# Reading a minibinder's interface with acyl carrier protein

A serine in an Asp-Ser-Leu motif, the usual attachment point for an acyl carrier protein's phosphopantetheine arm, is the landmark of this site. The target is an acyl carrier protein from Gammaproteobacteria, and the binder is a helical miniprotein of 66 residues.

Target: MQSEMKQQVKNIITDCMAIQDLRVDDDMYLVDQLYLDSLDLIEIVLNLNEKFDIEIDGDEVAGFKTVSDIFQEVERLIAANCSVITEE

Starting binder: SPRARELLARIRRAASSSKNPRARSLIDFLLRSAVAGMPPGEDPDDYLERKIEPHPEVVERLLALQ

Predicted structure:
Amino acid sequence: MQSEMKQQVKNIITDCMAIQDLRVDDDMYLVDQLYLDSLDLIEIVLNLNEKFDIEIDGDEVAGFKTVSDIFQEVERLIAANCSVITEE
Amino acid sequence: SPRARELLARIRRAASSSKNPRARSLIDFLLRSAVAGMPPGEDPDDYLERKIEPHPEVVERLLALQ
């Protein structure tokens, strides 16, 4: 179940990286190992929010250290959307 | 560049006046985090302009959220 979501997230991260042939593993550091800067992280978040219909905000982005941190937040927000069922 | 300077001015105005909380939150992150590595004595606006210049489309997407 999580493998499709993780792959979609990894594709989005890879698309925003300057070095496209780096592997994006769960435990890799976004800044120190994947070389993503603040604008890269914002682009990733904008793409994730659009792809999954979620709202990662700036406080959450500030806490992202590893790829796994992104997976956990995306999964959390998708689950939160499923529990917020409104008729309007 | 004039485009990056214009975008910076717009992003700073959006930080205080945007009605979209998601956009404001991300803009606040950008403004705080992008200067974290700035050398002492450099003007923050000049530094941010240089950071925006290679990727102005990301800033335009942020502005479109508001």

The serine, Ser38, begins a target helix that mixes hydrophobic Leu39, Ile42 and Leu46 with acidic Asp40, Glu43 and Glu50. Every structure and every effect on binding described here comes from computation rather than experiment. Each mutant carries substitutions in the binder and is compared with the working design, the best one so far.

1. E6R, L26Y and G37E alter the starting binder, whose Leu26 touches target Asp57 while Glu6 and Gly37 make no lasting contact. Honestly, this mutant looks like an improvement in predicted binding, and it becomes the working design. Tyr26 lies across target Val45, Leu46 and Ile56 through Gly58, hydrogen bonding to Asn49 and the Ile56 backbone. Binder Glu37 hydrogen bonds to target Ser38 despite the like charge of target Asp37 nearby, and Arg6 stays clear. Either new set of contacts could explain the gain.

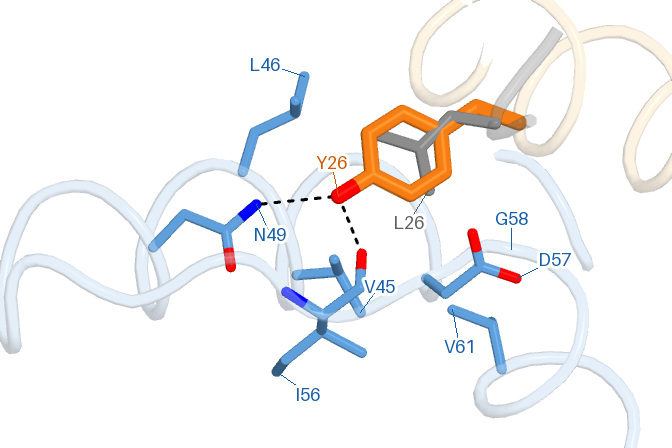
L26Y is shown with the old side chain in gray, the new in orange, and target residues including Val45, Leu46, Asn49 and Ile56 in blue. Only one of the repeated predictions is pictured each time, with dashes for its possible hydrogen bonds; the discussion ignores those that don't recur across predictions.

2. S25T, K51T and L62Y replace a hydrogen bond donor to the target's Gly58 backbone, a lysine against its Asp37, and a leucine grazing its Leu46. These substitutions, compared with the working design, produce far looser predicted binding and are dropped. The model cannot place the binder reliably, so there are no contacts to explain the loss.

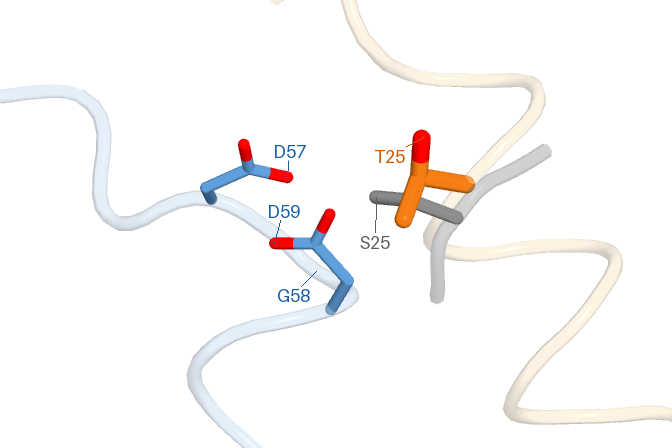
S25T is shown beside target Asp57, Gly58 and Asp59.

3. Y26F and E37G remove the hydroxyl that reaches toward target Asn49 and Ile56 and the glutamate that bonds to target Ser38. Note: the pair is expected to weaken the complex, so it is set aside. Phe26 still covers target Val45 and Leu46 but forms no hydrogen bonds, and Gly37 makes no lasting contact. The missing polar contacts probably matter, though the two losses cannot be separated.

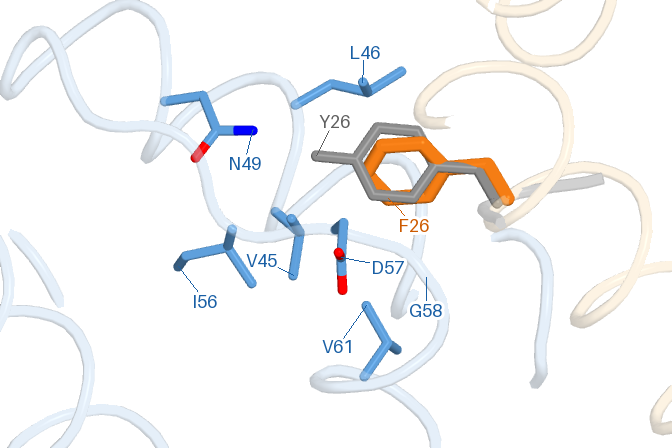
Y26F is shown among target Val45, Leu46, Asn49 and Ile56.

4. P54Q and H55K change two binder residues with no persistent hold on the target. This mutant looks like an improvement in the model and becomes the working design. Gln54 stays out of the interface, while Lys55 forms salt bridges with target Asp40 and Glu43 and hydrogen bonds to the target's Cys16 backbone. A positive charge between acids is the likely benefit, although replacing proline may also affect the binder's backbone.

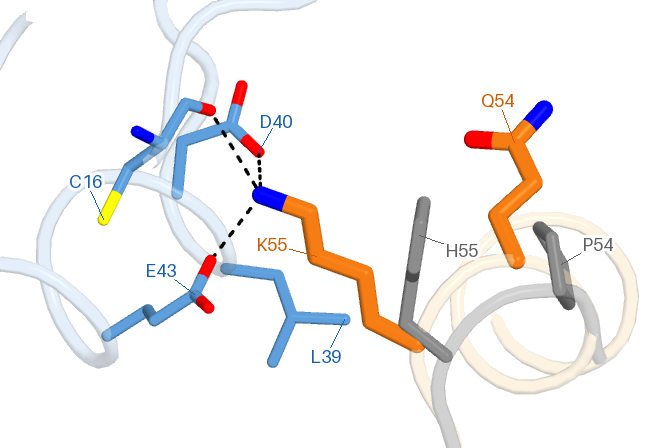
H55K and P54Q are shown near target Cys16, Asp40 and Glu43.

5. L30F, P39G and K51R replace a leucine against target Ser38, Leu39 and Ile42, a proline without lasting contacts, and a lysine paired with target Asp37. Together they produce equivalent predicted binding, so the working design stays. Phe30 keeps target Leu39 and Ile42, and Arg51 bridges target Asp37 and Asp40, but binder Tyr26 loses some packing against target Ile56. Gains and losses may cancel.

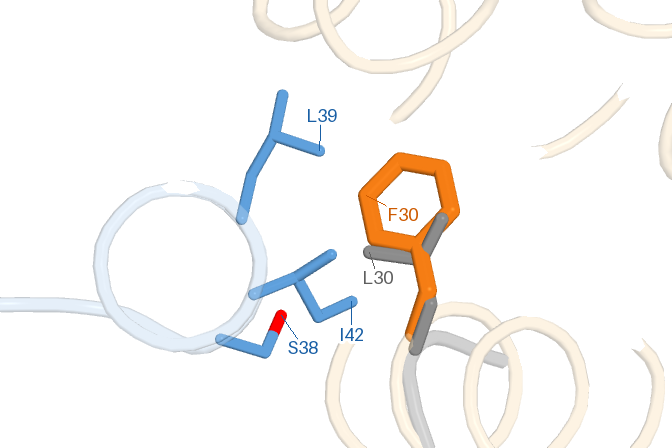
L30F is shown against target Ser38, Leu39 and Ile42.

6. L30F and D43S change the same leucine and a binder loop aspartate that has no regular partner on the target. Note: this pair is expected to weaken the complex and is not kept. Phe30 again loses target Ser38, while binder Tyr26 and Phe29 lose packing against target Ile56 and Leu41, respectively. The larger ring may disturb its neighbors, but an indirect effect of Ser43 is also possible.

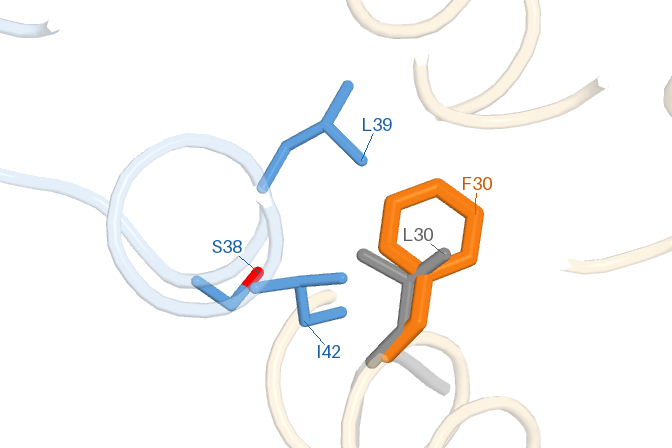
L30F is shown with target Ser38, Leu39 and Ile42.

7. L30M and K51P exchange the leucine beside target Leu39 and Ile42 and the lysine bridging target Asp37. The mutant looks like a large step backward in predicted binding and is discarded. No trustworthy complex emerges. Proline removes a charge and could disrupt the binder's third helix, making it a plausible but unproven cause.

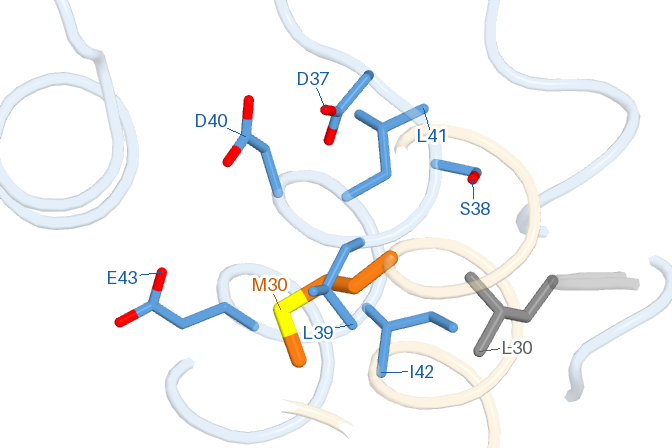
L30M is laid onto the working design's pose, near target Ser38, Leu39 and Ile42.

8. Y26I, E37Q and V58W replace the tyrosine bonded to target Asn49 and Ile56, the glutamate at target Ser38, and a valine touching target Leu39 and Glu43. The trio produces far looser predicted binding and is left behind. Ile26 touches only target Ile42 and Asp57, Gln37 keeps a bond to Ser38, and Trp58 spreads onto target Ile42 and Leu46. Binder Lys55 also loses target Cys16. The extra bulk apparently cannot replace the tyrosine's contacts and may itself shift the fit.

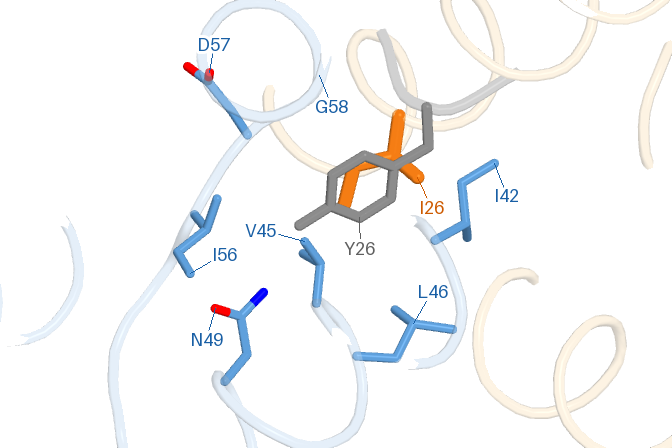
Y26I is shown among target Ile42, Leu46, Asn49, Ile56 and Asp57.

9. R22M, E37Q and L62F change an arginine paired with target Glu55, the glutamate bonded to target Ser38, and a leucine brushing target Ile42 and Leu46. Note: these are expected to leave the complex about as strong, and none is adopted. Met22 rests against target Glu55 and Asp57, Phe62 meets target Ile42, and Gln37 has no stable contact. The lost polar contacts seem dispensable here, perhaps offset by new packing or reduced charge repulsion.

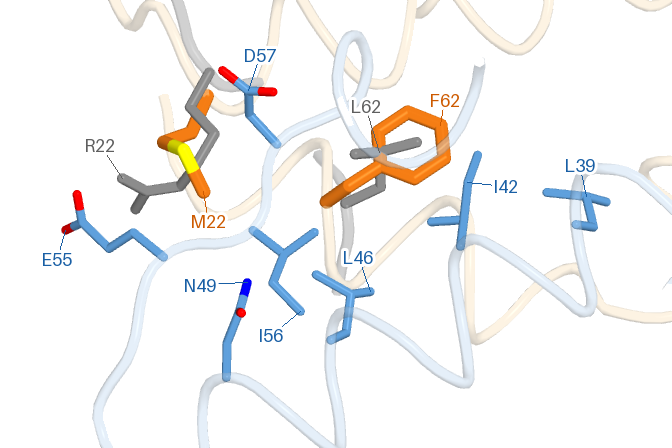
R22M and L62F are shown with target Ile42, Leu46, Glu55 and Asp57.

10. F29H and R61Y replace a ring nestled among target Ser38, Leu41, Ile42, Val61 and Ala62, and an arginine engaging target Leu46, Asn47 and Glu50. Honestly, this mutant looks like a step backward in the model, and it is dropped. His29 loses target Ser38 and Leu41, while Tyr61 keeps only Leu46. Reduced hydrophobic cover and the missing salt bridge to Glu50 could both contribute.

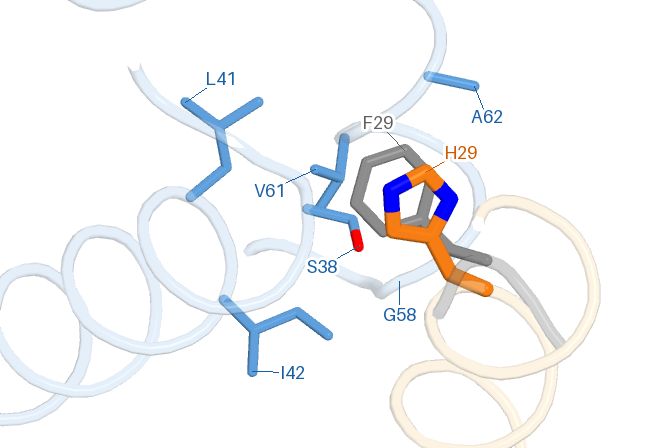
F29H is shown among target Ser38, Leu41, Ile42, Val61 and Ala62.

11. F29L, E37N and K55R alter that same ring, the glutamate at target Ser38, and the lysine linking target Cys16, Asp40 and Glu43. They produce far looser predicted binding, so the working design stands. Leu29 reaches only target Val61 and Ala62, Asn37 makes no lasting contact, and Arg55 keeps the salt bridges but loses Cys16. Loosening several anchors at once may explain the size of the drop.

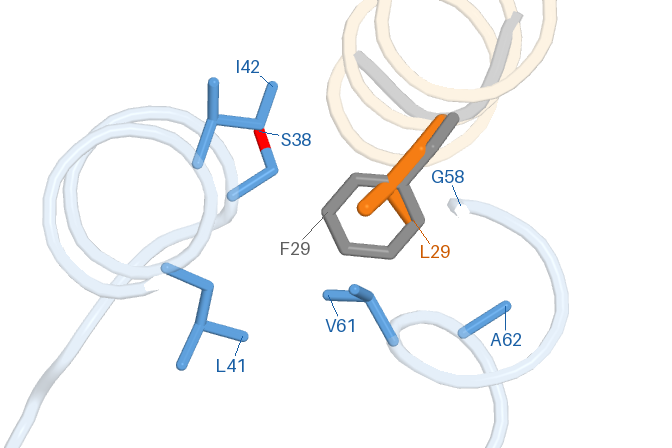
F29L is shown near target Leu41, Ile42, Val61 and Ala62.

12. F29N and R61K shorten the ring beside target Ile42 and the arginine reaching target Asn47 and Glu50. Note: the pair is expected to weaken the complex and is not carried forward. Asn29 only skims the hydrophobic patch, while Lys61 retains target Leu46 and Glu50 but loses the Asn47 hydrogen bond. A small polar side chain probably covers this patch poorly, though the lysine may share the cost.

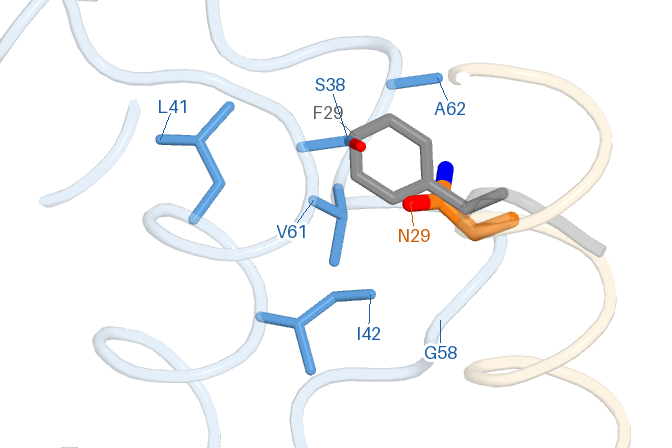
F29N is shown facing target Ser38, Ile42, Val61 and Ala62.

13. F29H and L62F change the ring over target Leu41, Ile42 and Val61 and the leucine just within reach of target Ile42 and Leu46. This mutant looks like a wash in predicted binding and is not adopted. His29 touches the same residues as in mutant 10, and Phe62 settles against Ile42 and Leu46. The comparison suggests that R61Y was costly there, or that Phe62 compensates for histidine here.

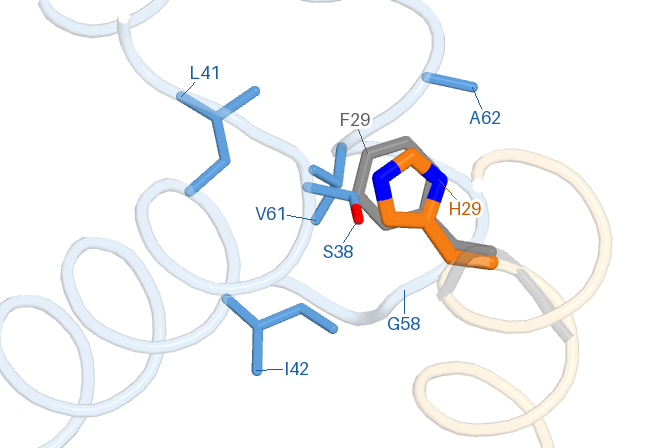
F29H is shown with target Leu41, Ile42, Val61 and Ala62.

14. R22Y and V58I replace the arginine bridging target Glu55 and the valine against target Leu39 and Glu43. They produce equivalent predicted binding, leaving the working design in place. Tyr22 touches target Glu55 and Asp57 and hydrogen bonds to target Asn49, while Ile58 keeps the valine's partners. As in mutant 9, other contacts appear able to stand in for the Glu55 salt bridge.

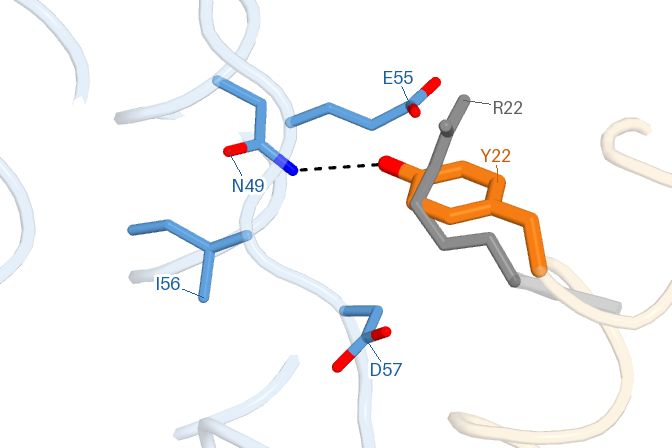
R22Y is shown near target Asn49, Glu55 and Asp57.

15. P2R, K51R and V59A change a proline outside the interface, the lysine paired with target Asp37, and a valine touching target Leu39. Note: this set is expected to strengthen the complex, and it becomes the working design. Arg51 bridges target Asp37 and Asp40 and touches Leu39, while binder Tyr47 gains a hydrogen bond to Asp37. Arg2 and Ala59 make no lasting contact. Arginine's broad charged tip plausibly helps, but K51R brought no net gain in mutant 5, so its companions seem to matter.

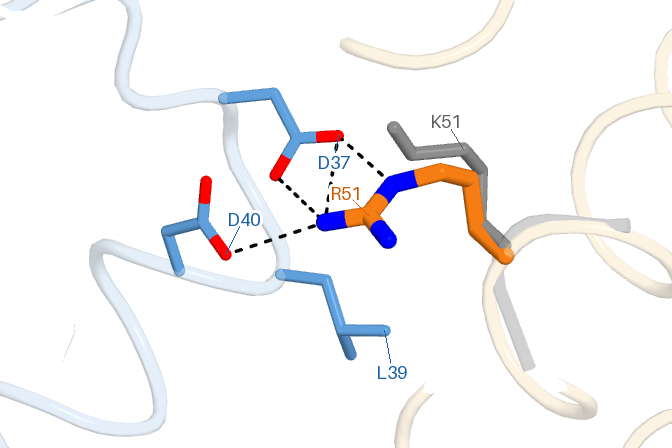
K51R is shown with target Asp37, Leu39 and Asp40.

16. R22K, E37N and R51K replace the binder residues engaging, respectively, target Glu55, Ser38, and the Asp37 and Asp40 pair. Honestly, this mutant looks like a step backward in predicted binding, and it is dropped. Lys22 keeps its salt bridge, Asn37 makes no stable contact, Lys51 loses target Asp40 and Leu39, and binder Tyr47 lets go of target Asp37. A thinner polar network around Ser38 is the likely cause.

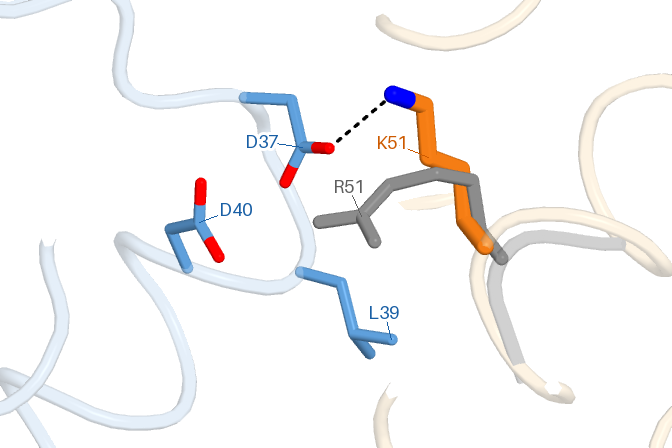
R51K is shown with target Asp37, Leu39 and Asp40.

The best design is mutant 15, which carries P2R, E6R, L26Y, G37E, K51R, P54Q, H55K and V59A. Its interface is confidently modelled, and its predicted binding is far better than the starting binder's.

Final binder: SRRARRLLARIRRAASSSKNPRARSYIDFLLRSAVAEMPPGEDPDDYLERRIEQKPEVAERLLALQ

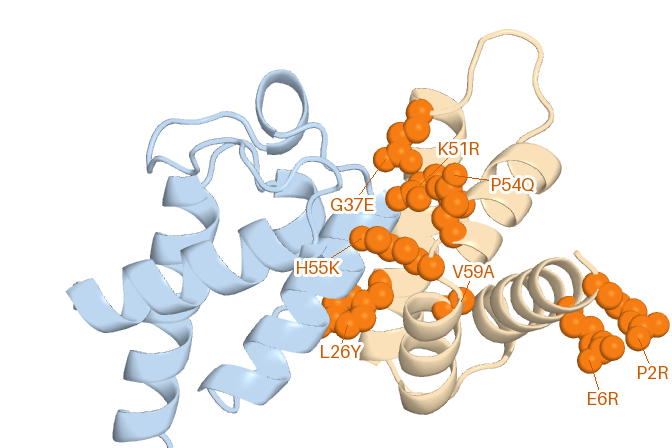
The final complex is shown with the target in pale blue, the binder in pale orange, and side chains that differ from the start as orange spheres.

For this target, the predictions favor hydrophobic cover bordered by positive charge. On the binder's second helix, they favor Tyr26, with its ring over target Val45 and Leu46 and its hydroxyl bonded to Asn49 and the Ile56 backbone. Binder position 29 suits a ring, preferably phenylalanine, over target Ile42, Val61 and Ala62. Binder Leu30 and Val58 cover target Leu39, and binder Ser25 bonds to the target's Gly58 backbone.

The acidic border favors binder Arg51 at target Asp37 and Asp40, Lys55 at target Asp40 and Glu43, and Arg61 at target Glu50. Binder Glu37 supplies hydrogen bonds to target Ser38 but appears replaceable in some settings, and binder position 22 tolerates varied side chains.

The predictions discourage losing the tyrosine at binder position 26, placing leucine or asparagine at 29, shortening 37 to asparagine or glycine, and removing the positive charge at 51 or 61. Because substitutions always came in groups, each of these preferences is an inference from combinations.